Designing a minibinder against an acylphosphatase

A tryptophan, with its broad two-ring side chain, sits in a loop at the site studied here on a Campylobacterales acylphosphatase. Near it are a glycine, a helix carrying positive charges, and a second loop presenting a proline and a leucine.

The target sequence, possibly one domain of the protein: MKRYRCIVKGVVQGVWYRKHVAEAAEAAGFLGYVQNLPDGSVEAVADMEAERLEEFEKILKKGSPLSQVESIVCEEVPYDTPFHDFRIVR

The starting minibinder, 77 residues long: NDADADEGGSPALHNLVMTVGSSSEAKRAARGEDADRAIRRIVRRTARRMGVRLSRRQLRRVVRLVLRLIAKKRAAQ

The two are predicted to dock like this:
Amino acid sequence: MKRYRCIVKGVVQGVWYRKHVAEAAEAAGFLGYVQNLPDGSVEAVADMEAERLEEFEKILKKGSPLSQVESIVCEEVPYDTPFHDFRIVR
Amino acid sequence: NDADADEGGSPALHNLVMTVGSSSEAKRAARGEDADRAIRRIVRRTARRMGVRLSRRQLRRVVRLVLRLIAKKRAAQ
Repeated sequence: MKRYRCIVKGVVQGVWYRKHVAEAAEAAGFLGYVQNLPDGSVEAVADMEAERLEEFEKILKKGSPLSQVESIVCEEVPYDTPFHDFRIVR
Repeated sequence: NDADADEGGSPALHNLVMTVGSSSEAKRAARGEDADRAIRRIVRRTARRMGVRLSRRQLRRVVRLVLRLIAKKRAAQ
């Protein structure tokens, strides 16, 4: 079990991106959060086995009907207090 | 959960964008001259039909999002 922090750039704010990602991630059993960042990107943080990172990236790439993902950069970060759901952070 | 409501509006605004953006009329209007004005007319008519009230700011945003949806669907073909 590892923690990944992904930065998603593109048209990803104001297009219901966080809503669609959170729903898909929860349905797939991921635990973590998504948050809009001040620079217009979205931060997605989730706990998973490394083998599932590609699946999580596909969720981030699909986004919402109105989003346009231009890049996703994920990196492993220190594991901290466990997540218990997948939520939207404001 | 309406996490993006403050960024673009309620479920009603989302439904309006998706309804107009999927219509044949809007797809044709987006190809013509003055697409922005043509889409605005369609959005206003559709909002009235759906009972959705729009501020001037919301109208501008919905028009922008409809044009984006049409362009995105066109690029995917």

Every structure and outcome here was computed, and no claim about binding has been checked by experiment.

In the starting model, the binder's helix 1 reached target G14, R18 and N36. Helix 2 lay against target W16, P65 and L66, while helix 5 touched both loops and target V11. Each candidate was built on the current lead, the best design up to that point, and its edits were carried forward only if it took over that role.

Candidate 1. A3->Q left the design an equivalent binder of the target, by prediction. In helix 1, the alanine had grazed target R90, and the longer glutamine grazed target Q13 and N36 instead. Binder E7 also lost its hydrogen bond to target N36. Trading one marginal contact for others apparently mattered little.

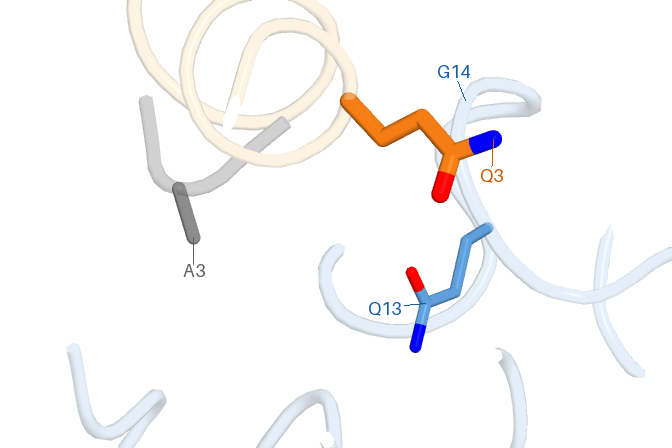
A3->Q near target Q13 and G14, with the old side chain gray, the new one orange and target residues blue, as in all the close-ups. Here and below, any dashes link polar atoms that lie close in one sampled model; a bond that most other predictions lack is treated as absent in the text.

Candidate 2. L69->V was flagged as a predicted affinity loss. This helix 5 leucine had packed against target P65 and L66, but with valine the binder could not be placed reliably. Valine is shorter and less suited to helices, either of which may have disturbed this hydrophobic contact.

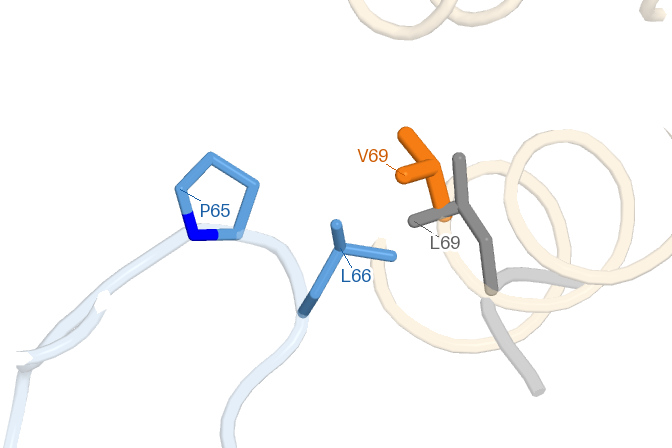
L69->V with target P65 and L66.

Candidate 3. With E7->A and L69->D together, modelled binding moved downward, and the pose was again uncertain. Alanine could not replace the helix 1 glutamate's salt bridge to target R18 or its hydrogen bonds to target G14 and N36. Aspartate put a charge where leucine had met nonpolar side chains. Either edit could have been responsible.

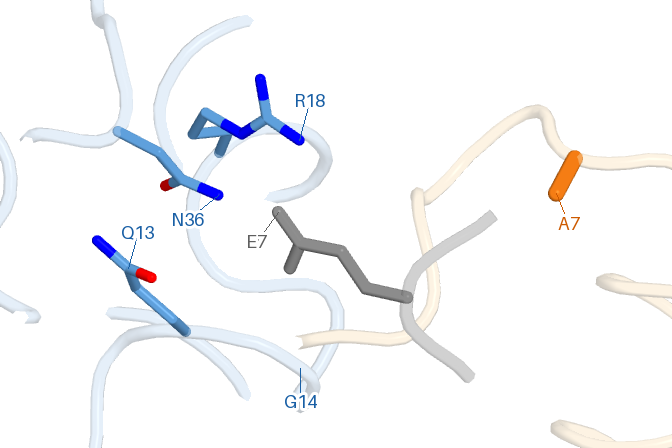
E7->A, laid onto the earlier pose, with target Q13, G14, R18 and N36.

Candidate 4. There was reason to expect stronger binding from E7->D, which became the current lead. Aspartate gave up the glutamate's contacts with target G14 and N36, but kept the salt bridge to target R18 and packed against that arginine. One carbon shorter, it may have held the same charge in a better position.

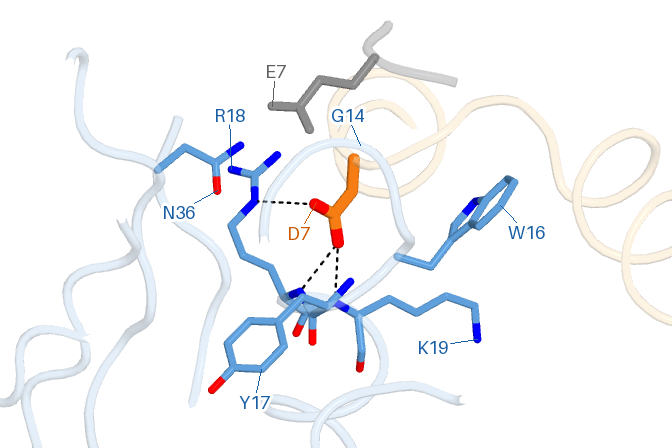
E7->D with target G14, W16, R18 and N36, the old binder laid onto the new pose.

Candidate 5. Following H14->F, predicted binding was enhanced, and the edit joined the lead. The helix 2 histidine had packed only on target W16. Phenylalanine met target W16, H20, P65 and L66, and binder L13 gained contact with the tryptophan too. A nonpolar ring probably suited the largely hydrophobic space between the two target loops.

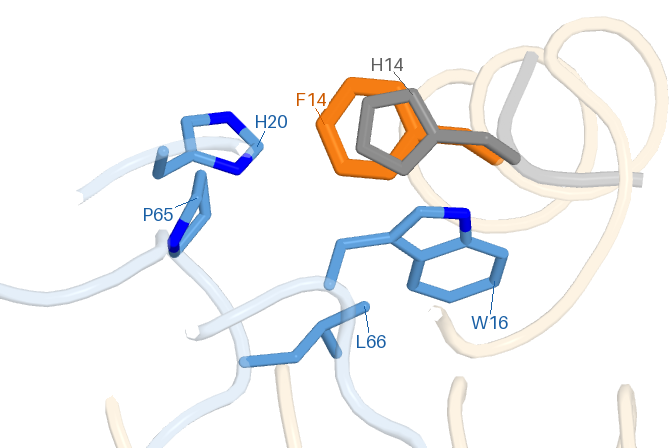
H14->F among target W16, H20, P65 and L66.

Candidate 6. L65->A with L69->R made a much poorer predicted binder than the current lead. In helix 5, position 65 went from packing on target W16 to just brushing target L66, and binder R61 lost its hydrogen bond to the target G14 backbone. Arginine still packed on target L66, but brought a charge to a nonpolar surface. The two effects could not be separated.

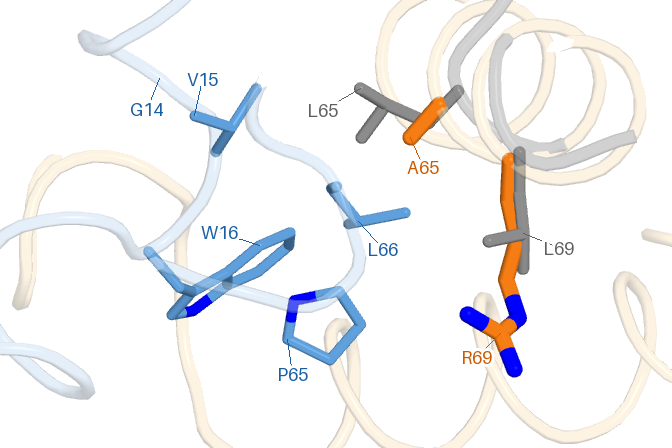
L65->A and L69->R with target G14, W16, P65 and L66.

Candidate 7. L65->N alone registered as no real change in predicted affinity, so the lead stood. Asparagine exchanged the leucine's packing on target W16 for packing on target L66 and a hydrogen bond to the target G14 backbone, while binder R61 lost its own bond there. Binder V17 gained contact with target W16 as L13 lost it, and binder R68 reached target V15. Gains and losses seemed to cancel.

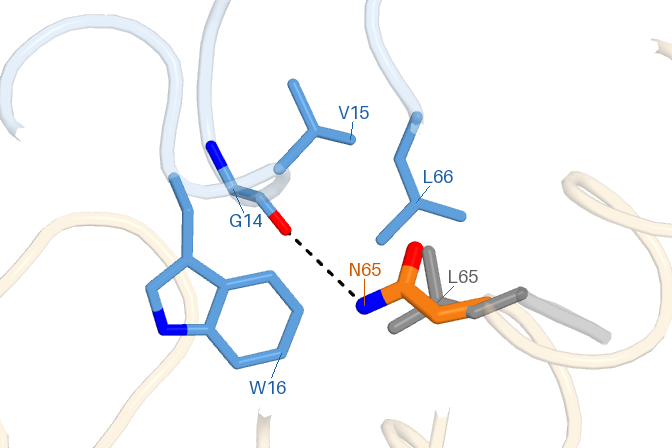
L65->N with target G14, V15, W16 and L66.

Candidate 8. After A5->P and M18->F, modelled binding moved sharply downward. Position 5, in helix 1, had no lasting target contact as either residue, and position 18, in helix 2, packed on target P65 as both. The contacts did not explain the drop. Proline may have disrupted its helix, or the rigid ring may have fitted less well than methionine.

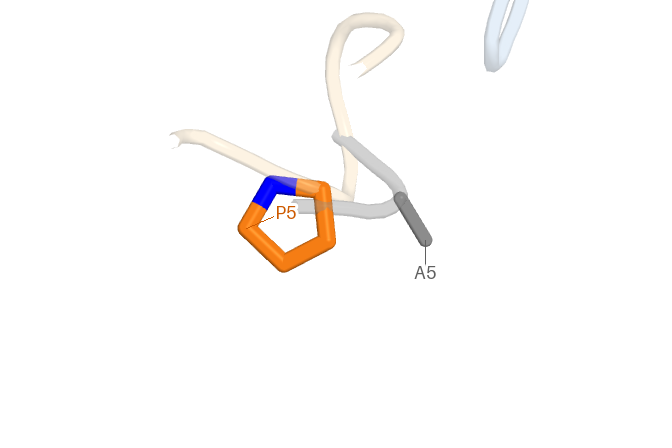
A5->P, with no target residue close enough to draw.

Candidate 9. R68->K was expected to weaken binding. The helix 5 arginine had packed against target V11, which lysine hardly reached. Both are positively charged, so arginine's greater length and flat tip probably mattered here.

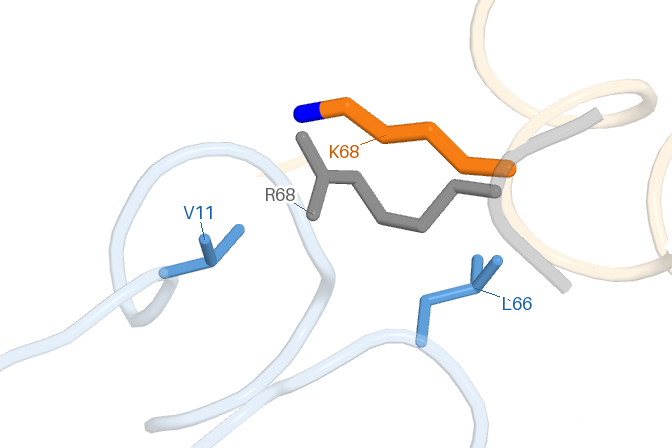
R68->K with target V11 and L66.

Candidate 10. Following D7->E and R68->I, predicted binding was greatly reduced. Glutamate kept the salt bridge to target R18 but lacked the backbone-to-backbone hydrogen bond that D7 made with target W16 in the current lead. Isoleucine only skimmed target V11 and L66. Glutamate had already trailed aspartate, and another shortening at 68 had hurt, so both edits plausibly contributed.

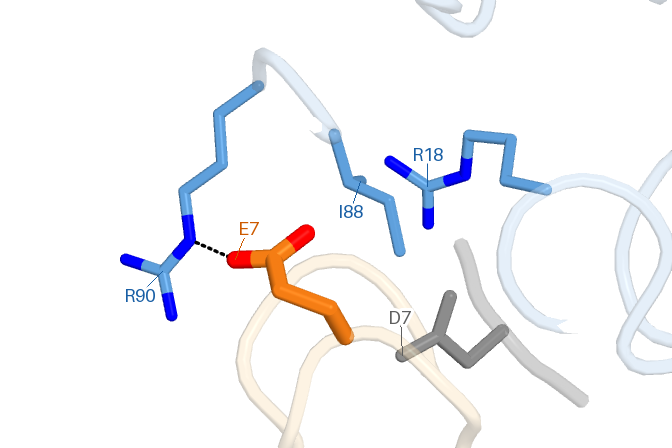
D7->E with target R18, I88 and R90, the old binder laid onto the new pose.

Candidate 11. Relative to the current lead, D7->P made a poorer predicted binder. Proline packed on target I88, abandoning the salt bridge to target R18 and the backbone bond with target W16. Binder G9 lost its bond to that tryptophan as well. With neither a charge nor a backbone NH, proline seemed ill equipped to replace aspartate.

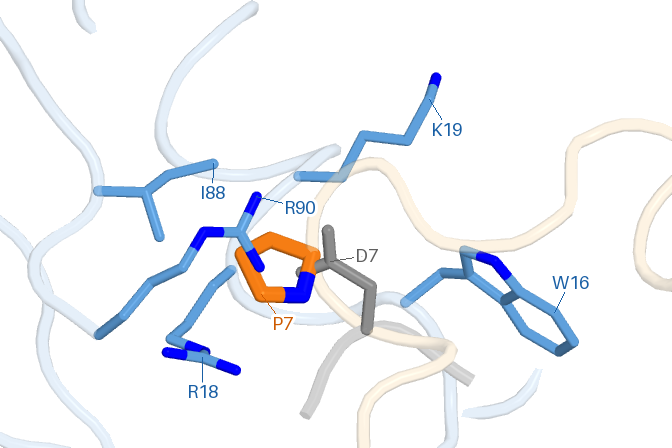
D7->P with target W16, R18 and I88.

Candidate 12. M18->Q was flagged as a large predicted affinity loss. Methionine had packed on the ring of target P65, whereas glutamine made only glancing contact. The two are similar in length, which suggested that a polar amide was a poor partner for this nonpolar spot.

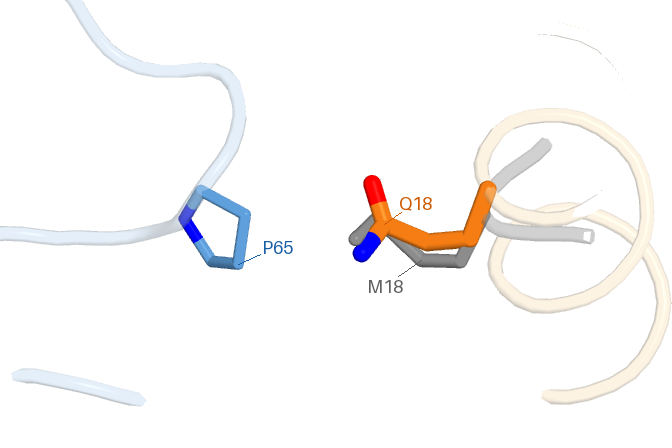
M18->Q with target P65.

Candidate 13. Modelled binding moved downward after R61->L. The helix 5 arginine had hydrogen-bonded to the target G14 backbone, which a leucine side chain cannot do, and leucine found no stable contact. The binder's front end shifted too: D6 bonded to target G14, D7 switched its salt bridge from target R18 to R90, and G9 lost its bond to target W16. A polar group at 61 may have helped keep these contacts in register.

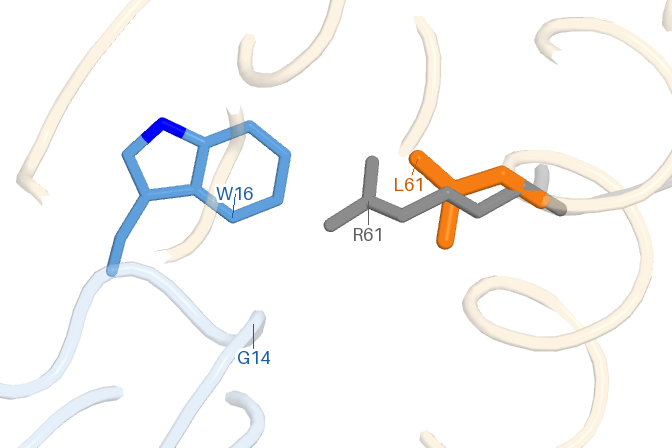
R61->L with target G14 and W16.

Candidate 14. D6->W with G8->V was expected to bind more weakly. In helix 1, tryptophan replaced a salt bridge to target R18 with packing on target G14 and W16 and backbone bonds to target V15 and W16. In the following loop, valine packed on target R18 and I88, where glycine had only brushed the tryptophan's loop. Binder D4 and A5 also gained contacts. Losing the charge or glycine's flexibility may have outweighed all these additions.

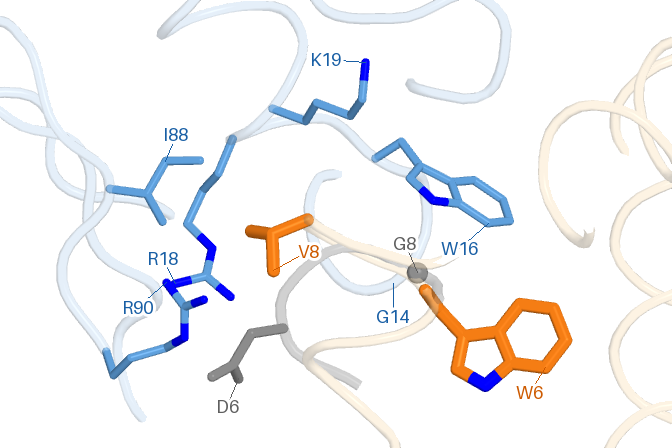
D6->W and G8->V with target G14, W16, R18 and I88, the old binder laid onto the new pose.

Candidate 15. Following R61->H and L65->N, predicted binding was enhanced, and both edits entered the lead. Histidine packed on target G14, where arginine had hydrogen-bonded, and asparagine again left target W16 to bond with the G14 backbone and pack on target L66. Binder D7 gained contact with target K19, and binder R68 with target V15. Asparagine alone had been neutral, so histidine probably made the difference, perhaps by sharing the glycine more comfortably, though it was never tried without asparagine.

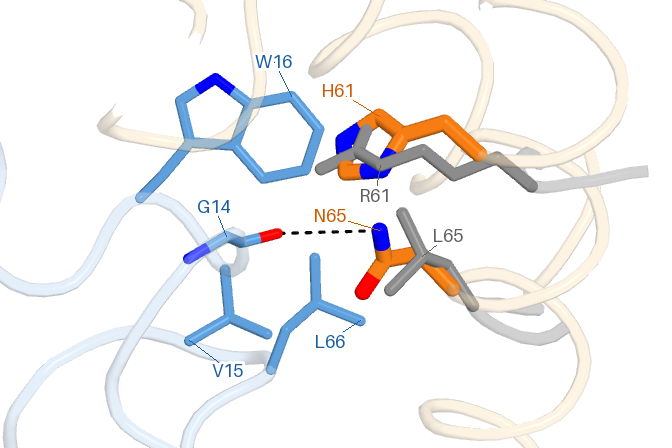
R61->H and L65->N with target G14, V15, W16 and L66.

Candidate 16. A5->L made a better predicted binder and was carried forward. Alanine had made no steady contact, and leucine merely grazed target G14, while binder D7 lost packing on target W16 and K19 and a hydrogen bond to the latter's backbone. These contacts did not account for the gain.

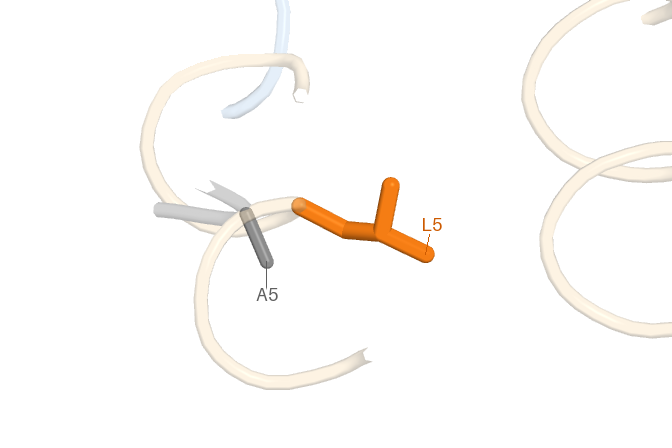
A5->L, with no target residue close enough to draw.

Candidate 17. D7->R was flagged as a large predicted affinity loss. Arginine packed on target R90, giving up the aspartate's salt bridge and packing with target R18 and its backbone bond with target W16. Binder D6 also lost its bond to target N36 and changed its grip on target G14. Repulsion between the new arginine and target R18 was a likely cause.

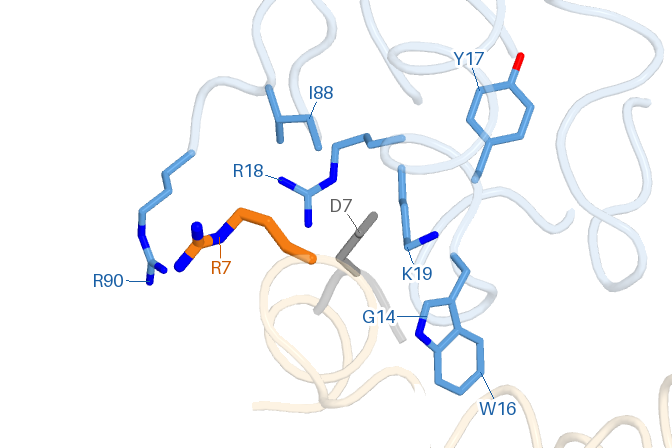
D7->R with target W16, R18, K19 and R90.

Candidate 18. With S10->W, modelled binding moved downward. The serine, in the loop before helix 2, had scarcely touched target W16, and tryptophan packed on target W16, K19 and H20. However, binder D6 and D7 lost their backbone bonds to target G14, N36 and W16, with D6 making other contacts at target G14 and V15. The bulky ring may have pushed helix 1 out of place.

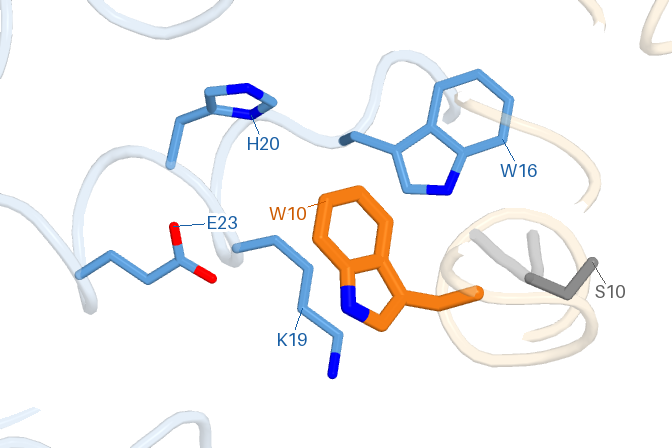
S10->W with target W16, K19, H20 and E23.

Candidate 19. There was reason to expect weaker binding from L5->I. Both side chains only grazed target G14, so contacts offered no explanation. Leucine favors helices more than isoleucine does, but so does alanine, which it had also beaten, so that could not be the whole story.

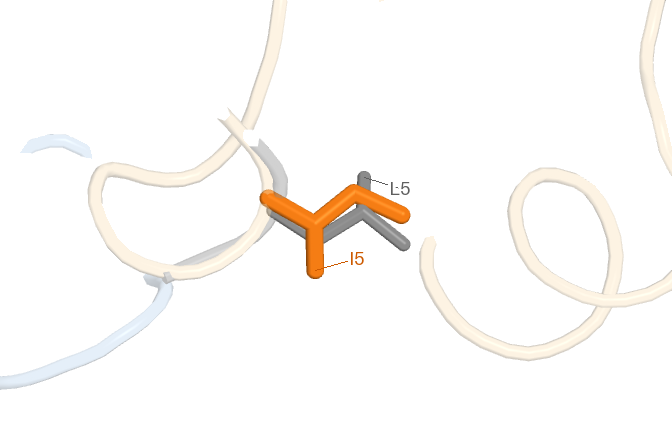
L5->I, with no target residue close enough to draw.

The best design overall was candidate 16, carrying A5->L, E7->D, H14->F, R61->H and L65->N. It was predicted to bind far better than the start, with a confidently modelled interface.

Its sequence: NDADLDDGGSPALFNLVMTVGSSSEAKRAARGEDADRAIRRIVRRTARRMGVRLSRRQLRHVVRNVLRLIAKKRAAQ

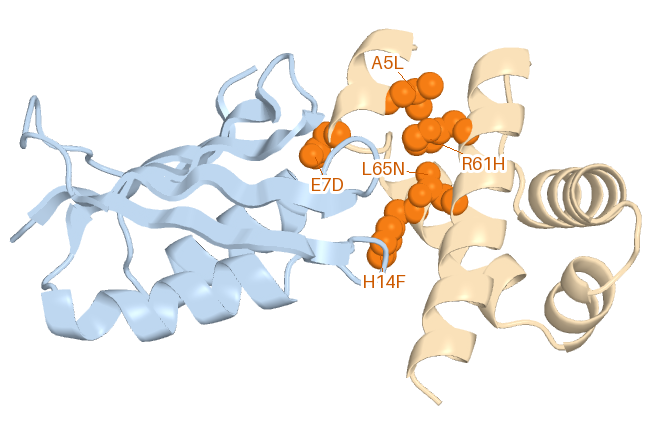
The final complex, with the target pale blue, the binder pale orange and the side chains that differ from the start as orange spheres.

So what did this target want? The predictions favored a hydrophobic center, with binder F14 spanning target W16, H20, P65 and L66, supported by L13 and V17. They favored methionine at binder 18 against target P65, leucine at 69 against target L66, and a long arginine at 68 over target V11 and V15.

Around that center, they favored a short acid at binder 7 for target R18, and the polar pair H61 and N65, both hydrogen-bonded to the target G14 backbone in the final model. Binder D6, D7 and G9 tied their backbones to target G14, N36 and W16. Binder K72 bonded to the backbone of target P65 and S67, though it was never varied. Leucine was preferred at binder 5 for unclear reasons.

The predictions argued against a positive charge or proline at binder 7, a polar amide at 18, leucine at 61, and shorter side chains at 68 or 69. They also disfavored added bulk at 10, or at 6 and 8 together, even where it created new contacts.